# Fitting a minibinder to a helical surface of a PF13356 domain

The surface we are looking at is formed mostly by helices, with nonpolar side chains lying among threonines and charged residues. It belongs to our target, a PF13356 domain protein from Enterobacterales, and a 65-residue minibinder covers it. All structures and binding effects here are computed estimates, which only experiments could confirm.

Target: MALTDAKVRAAKPLDKSYKLTDGDGMHLMVHTNGSKYWRLQYRFGGKQKMLALGVYPDISLAEAREKRDAARKLIANGFDPSEKRKEVKEEQQKEFNTFEKVARDWHATNKKWSEGHSNRVLKSLEDNIFATLGKRNIVELKTCDLLEPIKAVEVSGRLEVAARLQQRVTAIMRYAVQSGLIDFTKLT

Starting binder: SLAAQIDIIIGLNFPFVRYVGEGLPFPEEFDRKVREFREMPGLSPELEPARQKFLADYDAAKERQ

Folding the sequences together gives this model.
């Protein structure tokens, strides 16, 4: 018998964890601490597997059913939904272009620099820029954001360092535009 | 080249944002670079919207000075 929203909401923890079945391999697992987890039990390549679909109430019964149905379509097409989720997560991490990631990629392209010069350029970015900008998604950065750490270096009295940093940040943003990572018209 | 044209636009935009953000008048040297950029032939078509946006922003800021 399929679950109802009322039954899911009313499920209470017991001395041992237990399952409430909805259908097509999905159940709600009710933990002894009261947490309620959506799970899909399935077979793939002759092996029994389990896919976590979310936590109630953050994921509703209707949303859990949608996730179950999507996963079952992958299985029908010969894909393991657990492996697909891992691949998507890995691709999203590779596609998340932080300023630091792009700056390091740009730095690696400068093959003509001496080792000493190369190390000084990267060190200066690490010391002065990455603390404020490094984790930021590069598509979100505006010119005013880029100037903020540079102005901080100027205020500290290190004017030549600040000028060089502005040149490097400019080169990094050009590299990002040329690499198709950002639309130049949105940088302003 | 496209790279060189991108460099020109970025090189104008950084000082522009600094002058406006600090409430400073534009130096004559900067105004000259903007005039040269306005008349620059052969800008790549994909960069023409960026040129027009920059010039509009510059003209508006210049009028306020």
């Amino acid at each position: 018998m399929a679950l109802t929203d009322a039954k899911v909401r009313a499920a209470k923890p017991l001395d041992k964890s237990y399952k409430l079945t909805d259908g097509d391999g999905m159940h709600l697992m009710v933990h002894t601490n009261g947490s309620k987890y959506w799970r899909l039990q399935y077979r793939f390549g002759g092996k029994q597997k389990m896919l976590a679909l979310g936590v109630y109430p953050d994921i509703s019964l209707a949303e859990a059913r949608e996730k179950r149905d999507a996963a079952r379509k992958l299985i029908a097409n010969g894909f393991d939904p657990s492996e697909k989720r891992k691949e998507v997560k890995e691709e999203q991490q590779k596609e998340f272009n932080t300023f630091e990631k792009v700056a390091r990629d740009w730095h690696a392209t400068n093959k003509k620099w001496s080792e000493g010069h190369s190390n000084r350029v990267l060190k200066s970015l690490e010391d002065n820029i990455f603390a404020t900008l490094g984790k930021r998604n590069i598509v979100e950065l505006k010119t005013c954001d880029l100037l903020e750490p540079i102005k901080a270096v100027e205020v500290s009295g290190r004017l030549e360092v600040a000028a060089r940093l502005q040149q490097r940040v400019t080169a990094i943003m050009r590299y990002a535009v040329q690499s198709g990572l950002i639309d130049f018209t949105k940088l302003t | 080249s496209l790279a060189a044209q991108i460099d020109i636009i970025i090189g104008l935009n950084f000082p522009f944002v600094r002058y406006v953000g600090e409430g400073l008048p534009f130096p004559e040297e900067f105004d000259r670079k903007v005039r040269e950029f306005r008349e620059m032939p052969g800008l790549s078509p994909e960069l023409e919207p960026a040129r027009q946006k920059f010039l509009a922003d510059y003209d508006a800021a210049k009028e306020r000075q």

The binder's first helix lays Ile6, Ile9 and Ile10 over the region around target Arg174 and Phe184, and Phe14 and Val17 against target Thr143 and Leu147. Binder Asp7 forms a salt bridge with Arg174. Throughout, residues numbered above 65 are the target's, and each round starts from the best design so far, the baseline.

## Ala3His and Arg18Trp

We begin in the first helix. Ala3 grazes target Arg174 and Gln178, while Arg18 rests on Leu147 and forms a salt bridge with Glu154. With both replaced, predicted binding is weaker, and the binder cannot be placed reliably. Losing the charge pair may matter, but the two effects cannot be separated.

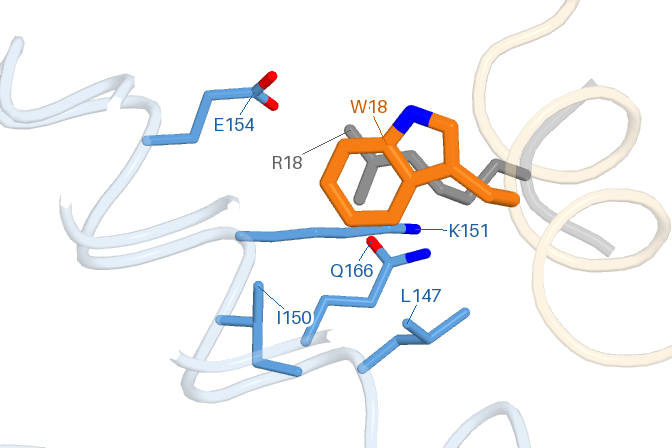
Arg18Trp, with the old side chain in gray, the new one in orange and target residues, including Leu147 and Glu154, in blue. The close-ups each come from a single predicted structure, whose polar contacts are dashed; a bond that most other predictions lack is treated as absent in the text.

## Asn13Leu

Asn13, in the same helix, hydrogen-bonds to target Thr143. Leucine leaves predicted binding about the same and is not kept. It lies against Thr143, Leu187 and Thr188, so nonpolar contact may roughly repay the lost hydrogen bond.

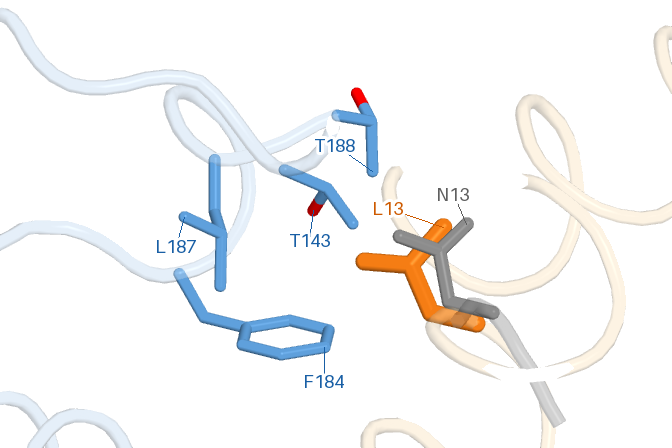
Asn13Leu beside target Thr143, Phe184, Leu187 and Thr188.

## Arg18Leu

Now Arg18, the partner of target Leu147 and Glu154, changes alone. The substitution is expected to hurt, so arginine stays. No dependable bound arrangement emerges. Leucine could suit Leu147 but cannot pair with a glutamate, which suggests that arginine's charge and reach matter here.

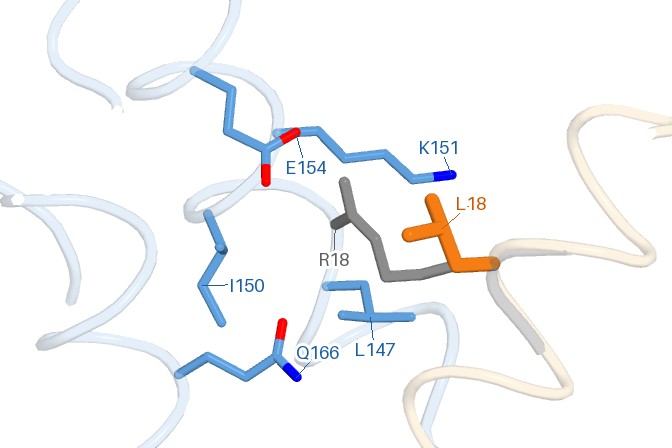
Arg18Leu laid onto the earlier design's pose, near target Leu147, Glu154 and Gln166.

## Ala50Phe

In the third helix, Ala50 sits against target Phe184. With phenylalanine, the modelled interaction is essentially unchanged, and the baseline stands. The ring reaches Thr188 as well as Phe184, but the extra bulk apparently adds little.

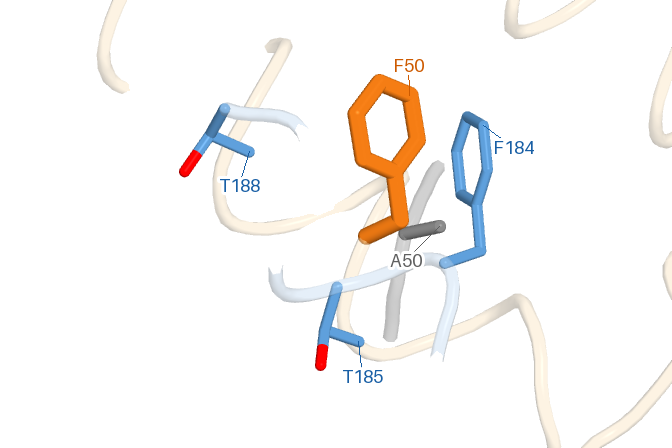
Ala50Phe with target Phe184, Thr185 and Thr188.

## Ala3Gly

This round removes the methyl group of Ala3, which only brushes target Arg174 and Gln178. Predicted binding is stronger, and Gly3 enters the baseline.

Glycine makes the same faint contacts, while binder Asn13 loses its hydrogen bond to Thr143 and Phe14 leaves Val169. These contacts do not explain the gain. Glycine usually costs a helix some stability, but here it may let the binder settle differently.

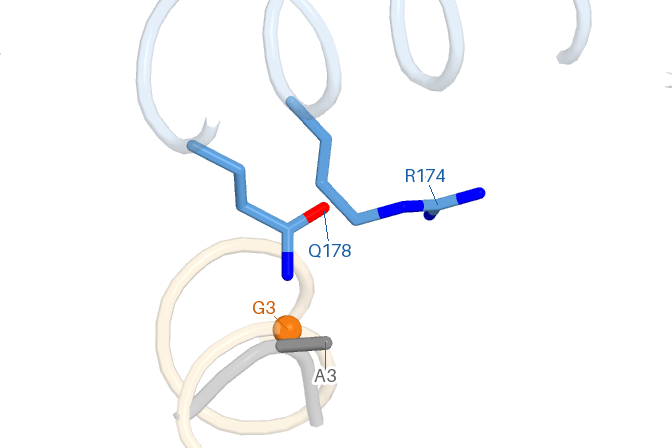
Ala3Gly near target Arg174 and Gln178.

## Gly3Ser

Next, Gly3, just within reach of target Arg174 and Gln178, receives a small polar side chain. The modelled interaction gets weaker, so glycine remains.

Serine hydrogen-bonds to Gln178 through both backbone and side chain, and the contacts lost in the previous round return. However, binder Ile6 leaves Arg174, Phe14 leaves Leu147, and Glu22 approaches the like-charged Glu154. The local bonds may come at the price of a poorer fit along the helix.

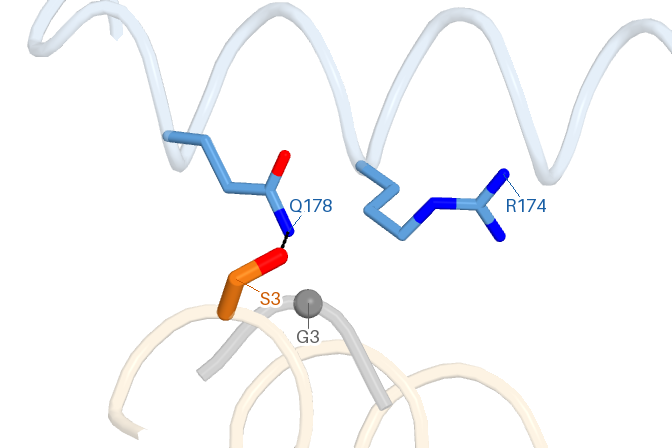
Gly3Ser near target Arg174 and Gln178.

## Pro27Asp

Pro27 lies in a binder loop and has no lasting contact with the target. With aspartate, predicted binding is far weaker, and we keep proline. The variant has no trustworthy placement. Proline restricts the backbone, so it may hold the loop in a shape that supports the fold.

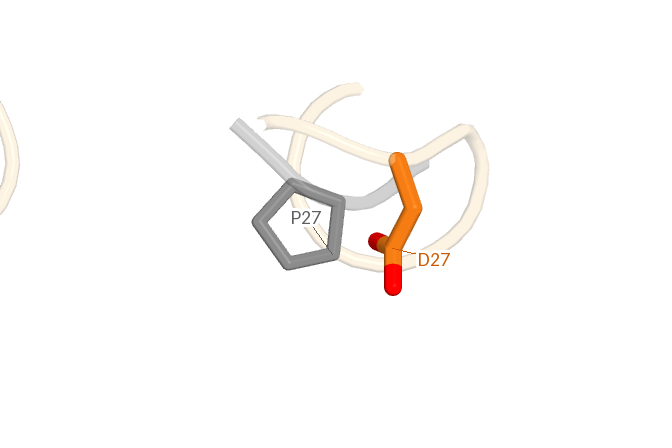
Pro27Asp laid onto the earlier design's pose, with no target residue close enough to draw.

## Asn13Leu and Glu46Arg

Asn13 now only skims target Thr143, Phe184 and Thr188, and Glu46, in the third helix, has no regular partner. Together, these substitutions are expected to help, and both are carried forward.

Leu13 settles against Phe184 and Thr188, Arg46 hydrogen-bonds to the backbone of Val177, and binder Lys53 leans on Thr188. Leucine alone was neutral earlier, but on a different baseline, so we cannot hand the credit to arginine.

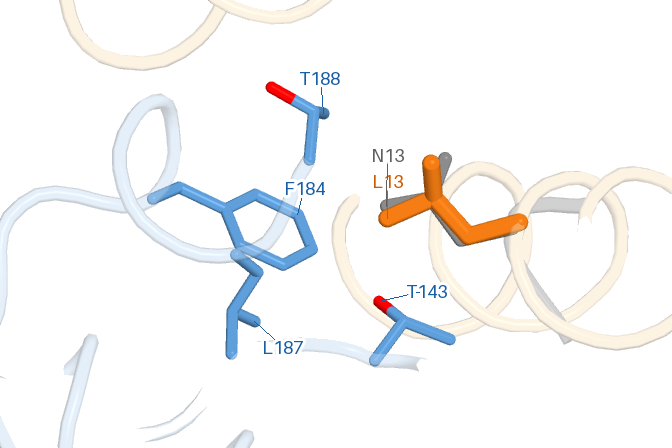
Asn13Leu among target Thr143, Phe184, Leu187 and Thr188.

## Ile9Leu

Ile9 meets target Phe184 from the first helix. Swapping it for its isomer makes little difference to predicted binding, and isoleucine stays. Leucine still meets Phe184, while binder Leu13 adds Thr143 and Leu187. Either nonpolar shape seems to suit the aromatic ring.

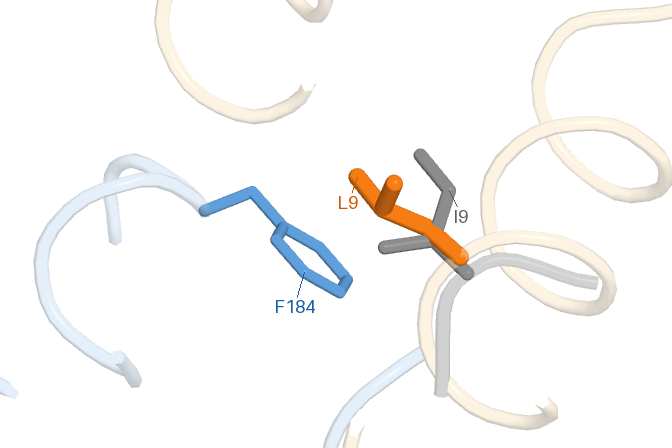
Ile9Leu beside target Phe184.

## Leu2Glu and Ile10Leu

At the start of the first helix, Leu2 hardly reaches target Gln178; further along, Ile10 lies against Thr170 and Phe184. The modelled interaction gets stronger with this pair, which joins the baseline.

Glu2 has no consistent target contact, Leu10 keeps the same partners, and binder Leu13 leaves Phe184. Glutamate may suit an exposed helix start, and leucine generally favors helices more than isoleucine does, but neither substitution is tested alone.

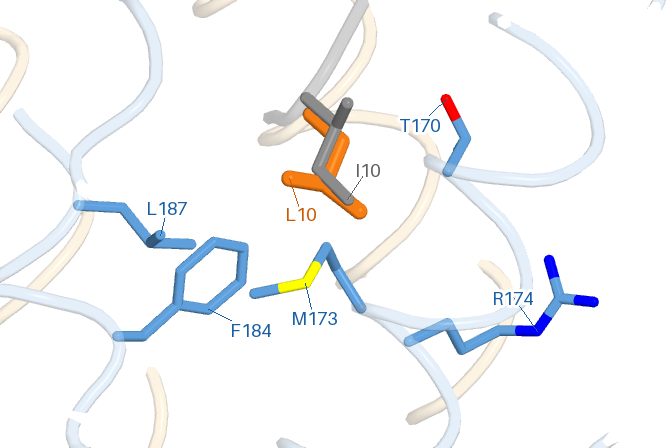
Ile10Leu with target residues including Thr170, Met173 and Phe184.

## Gly21Glu

Gly21, late in the first helix, makes no persistent target contact. Predicted binding holds level with glutamate, which is not adopted. It does form a salt bridge with target Lys151, but the cost of drawing charges out of water may offset the attraction.

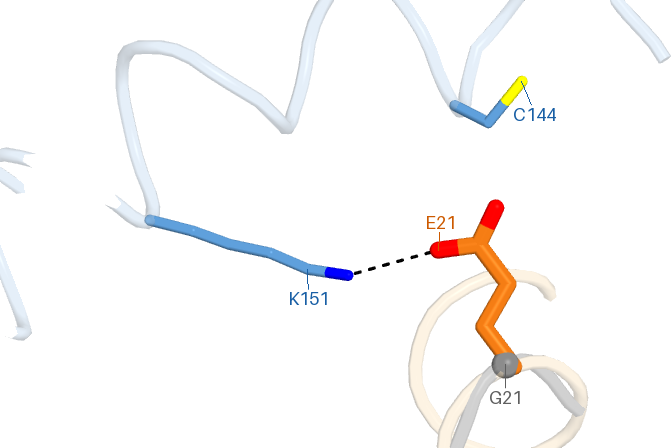
Gly21Glu near target Cys144 and Lys151.

## Leu13Ile and Lys53Asn

Both original residues engage target Thr188: Leu13 rests on it, and Lys53 hydrogen-bonds to it from the third helix. This combination is expected to hurt and is dropped.

Ile13 touches Thr143 and Thr188, and binder Glu22 gains a salt bridge with Lys151, but the shorter Asn53 merely grazes Thr185. Losing lysine's reach is a plausible cause, though isoleucine may contribute.

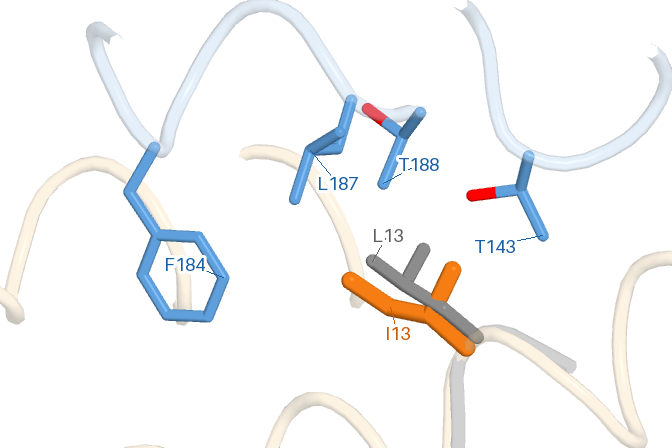
Leu13Ile among target Thr143, Phe184, Leu187 and Thr188.

## Ser44Ala

Ser44 sits in a binder loop, without sustained target contact. When its hydroxyl goes, the modelled interaction gets much weaker, so serine is retained. The binder's position becomes uncertain, leaving no contacts to interpret. Serines just ahead of a helix often cap it with a hydrogen bond, and this one may do so.

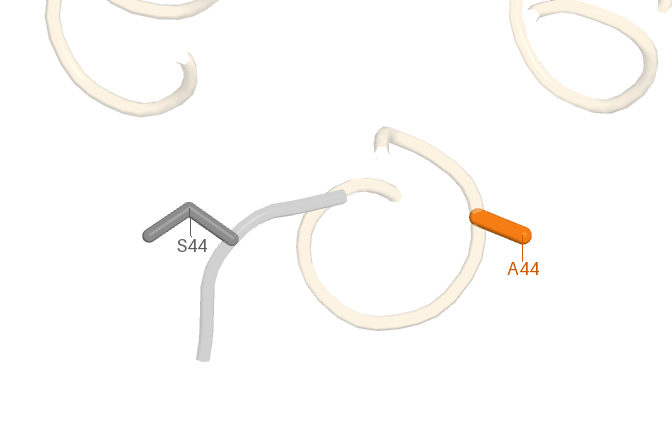
Ser44Ala laid onto the earlier design's pose, with no target residue near enough to show.

## Leu13Thr

We return to Leu13, resting on target Thr188. Threonine is expected neither to help nor to hurt, and leucine stays. Thr13 touches Thr143 and Thr188, while binder Lys53 loses its hydrogen bond to Thr188, so gain and loss may cancel.

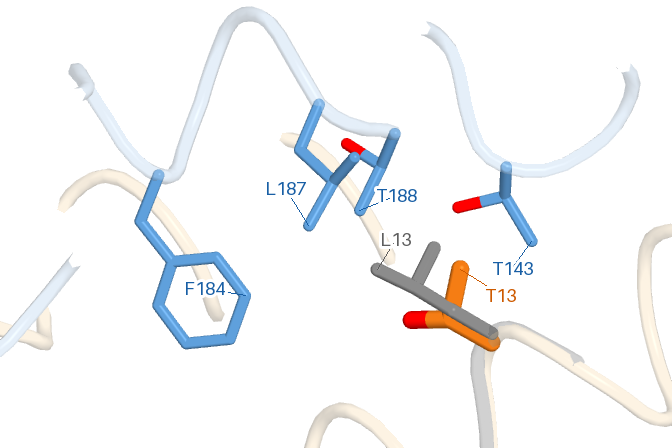
Leu13Thr beside target Thr143, Phe184, Leu187 and Thr188.

## Glu22Ile

Glu22, toward the end of the first helix, has only glancing contact with target Lys151. With isoleucine, predicted binding is much the same, and the baseline holds. Ile22 finds no regular partner; presumably there is little to lose here in this arrangement.

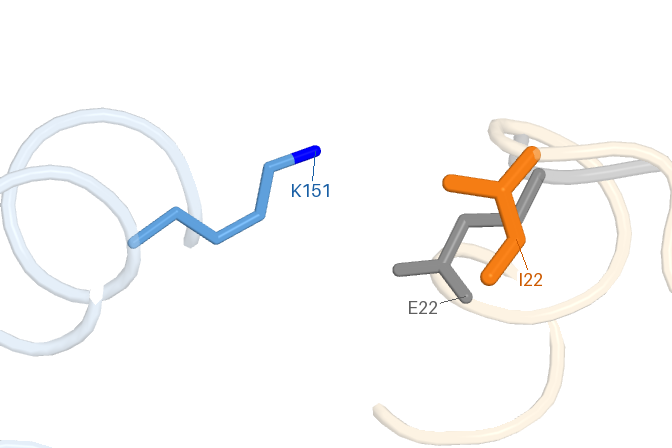
Glu22Ile near target Lys151.

## Val17Leu

Val17, in the first helix, lies against target Thr143, Cys144 and Leu147. The longer leucine makes predicted binding stronger, and we carry it forward.

Leu17 keeps Thr143 and Cys144 but leaves Leu147. Elsewhere, binder Leu13 gains Thr143, Phe14 gains Ile150, and Glu22 forms a salt bridge with Lys151. Meanwhile, Ile6 leaves Gln178, and Arg46 and Lys53 lose their hydrogen bonds to the target. Leucine may reseat the binder in favor of this end of the helix.

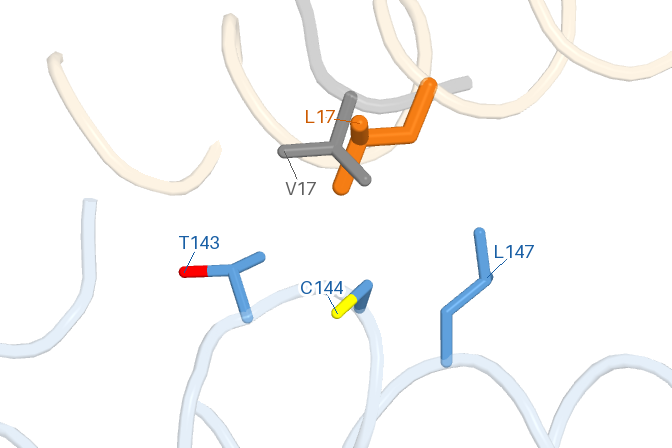
Val17Leu with target Thr143, Cys144 and Leu147.

## Pro15Ala

Pro15 sits within the first helix and has no stable target contact. With alanine, the modelled interaction gets stronger, and the substitution is kept.

Ala15 also lacks a target partner, although binder Asp7 now touches Thr170. Proline has no backbone amide hydrogen for helical bonding, so alanine probably allows a more regular helix to carry the binding residues.

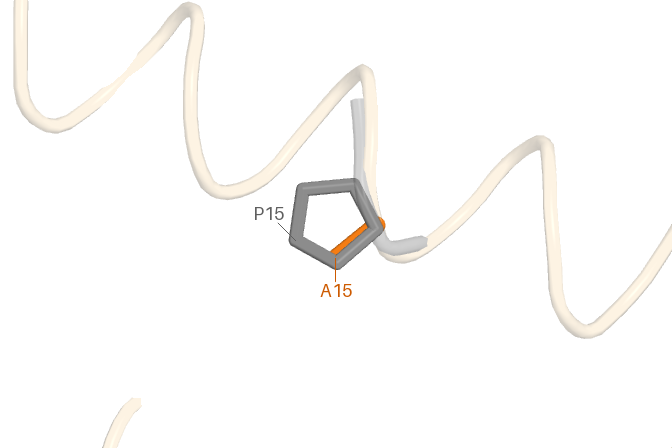
Pro15Ala, with no target residue close enough to draw.

## The design with its accumulated substitutions

That baseline is the best design overall, and its predicted binding is far stronger than the starting binder's, with a confidently modelled interface. It carries Leu2Glu, Ala3Gly, Ile10Leu, Asn13Leu, Pro15Ala, Val17Leu and Glu46Arg.

Final binder: SEGAQIDIILGLLFAFLRYVGEGLPFPEEFDRKVREFREMPGLSPRLEPARQKFLADYDAAKERQ

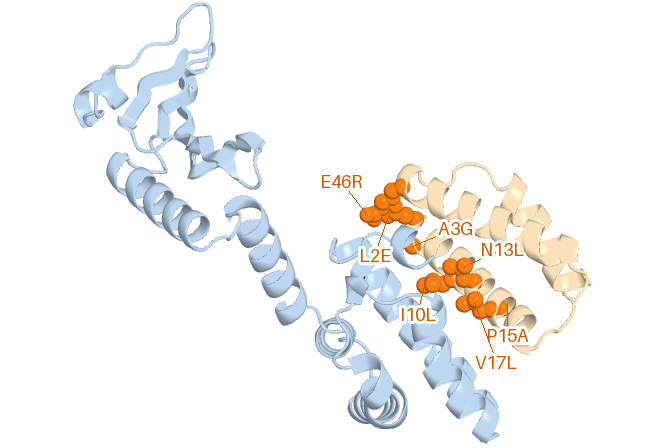
The whole final complex, with the target in pale blue, the binder in pale orange and side chains that differ from the start as orange spheres.

## What this target wants from a binder

The predictions favor a regular helix with a nonpolar face. Aliphatic side chains at binder positions 6, 9 and 10 gather around target Phe184, with Leu47 and Ala50 joining from the third helix. The ring of Phe14 lies among Leu146, Leu147 and Ile150, and leucine is preferred to valine at 17, beside Thr143 and Cys144. Position 13 accepts leucine or threonine, position 9 accepts isoleucine or leucine, and extra bulk at 50 brings no clear gain.

Around that face, the models pair opposite charges: binder Asp7 with Arg174, Arg18 with Glu154, and Glu22 with Lys151. Of these, the case for keeping arginine at 18 is the most direct. An added salt bridge or hydrogen bond does not by itself ensure stronger predicted binding.

Finally, the predictions favor glycine at 3, alanine over proline at 15, and keeping Pro27 and Ser44 in the loops. They argue against a nonpolar replacement for Arg18, more tentatively against shortening Lys53, and against treating a residue as free to change just because it does not touch the target.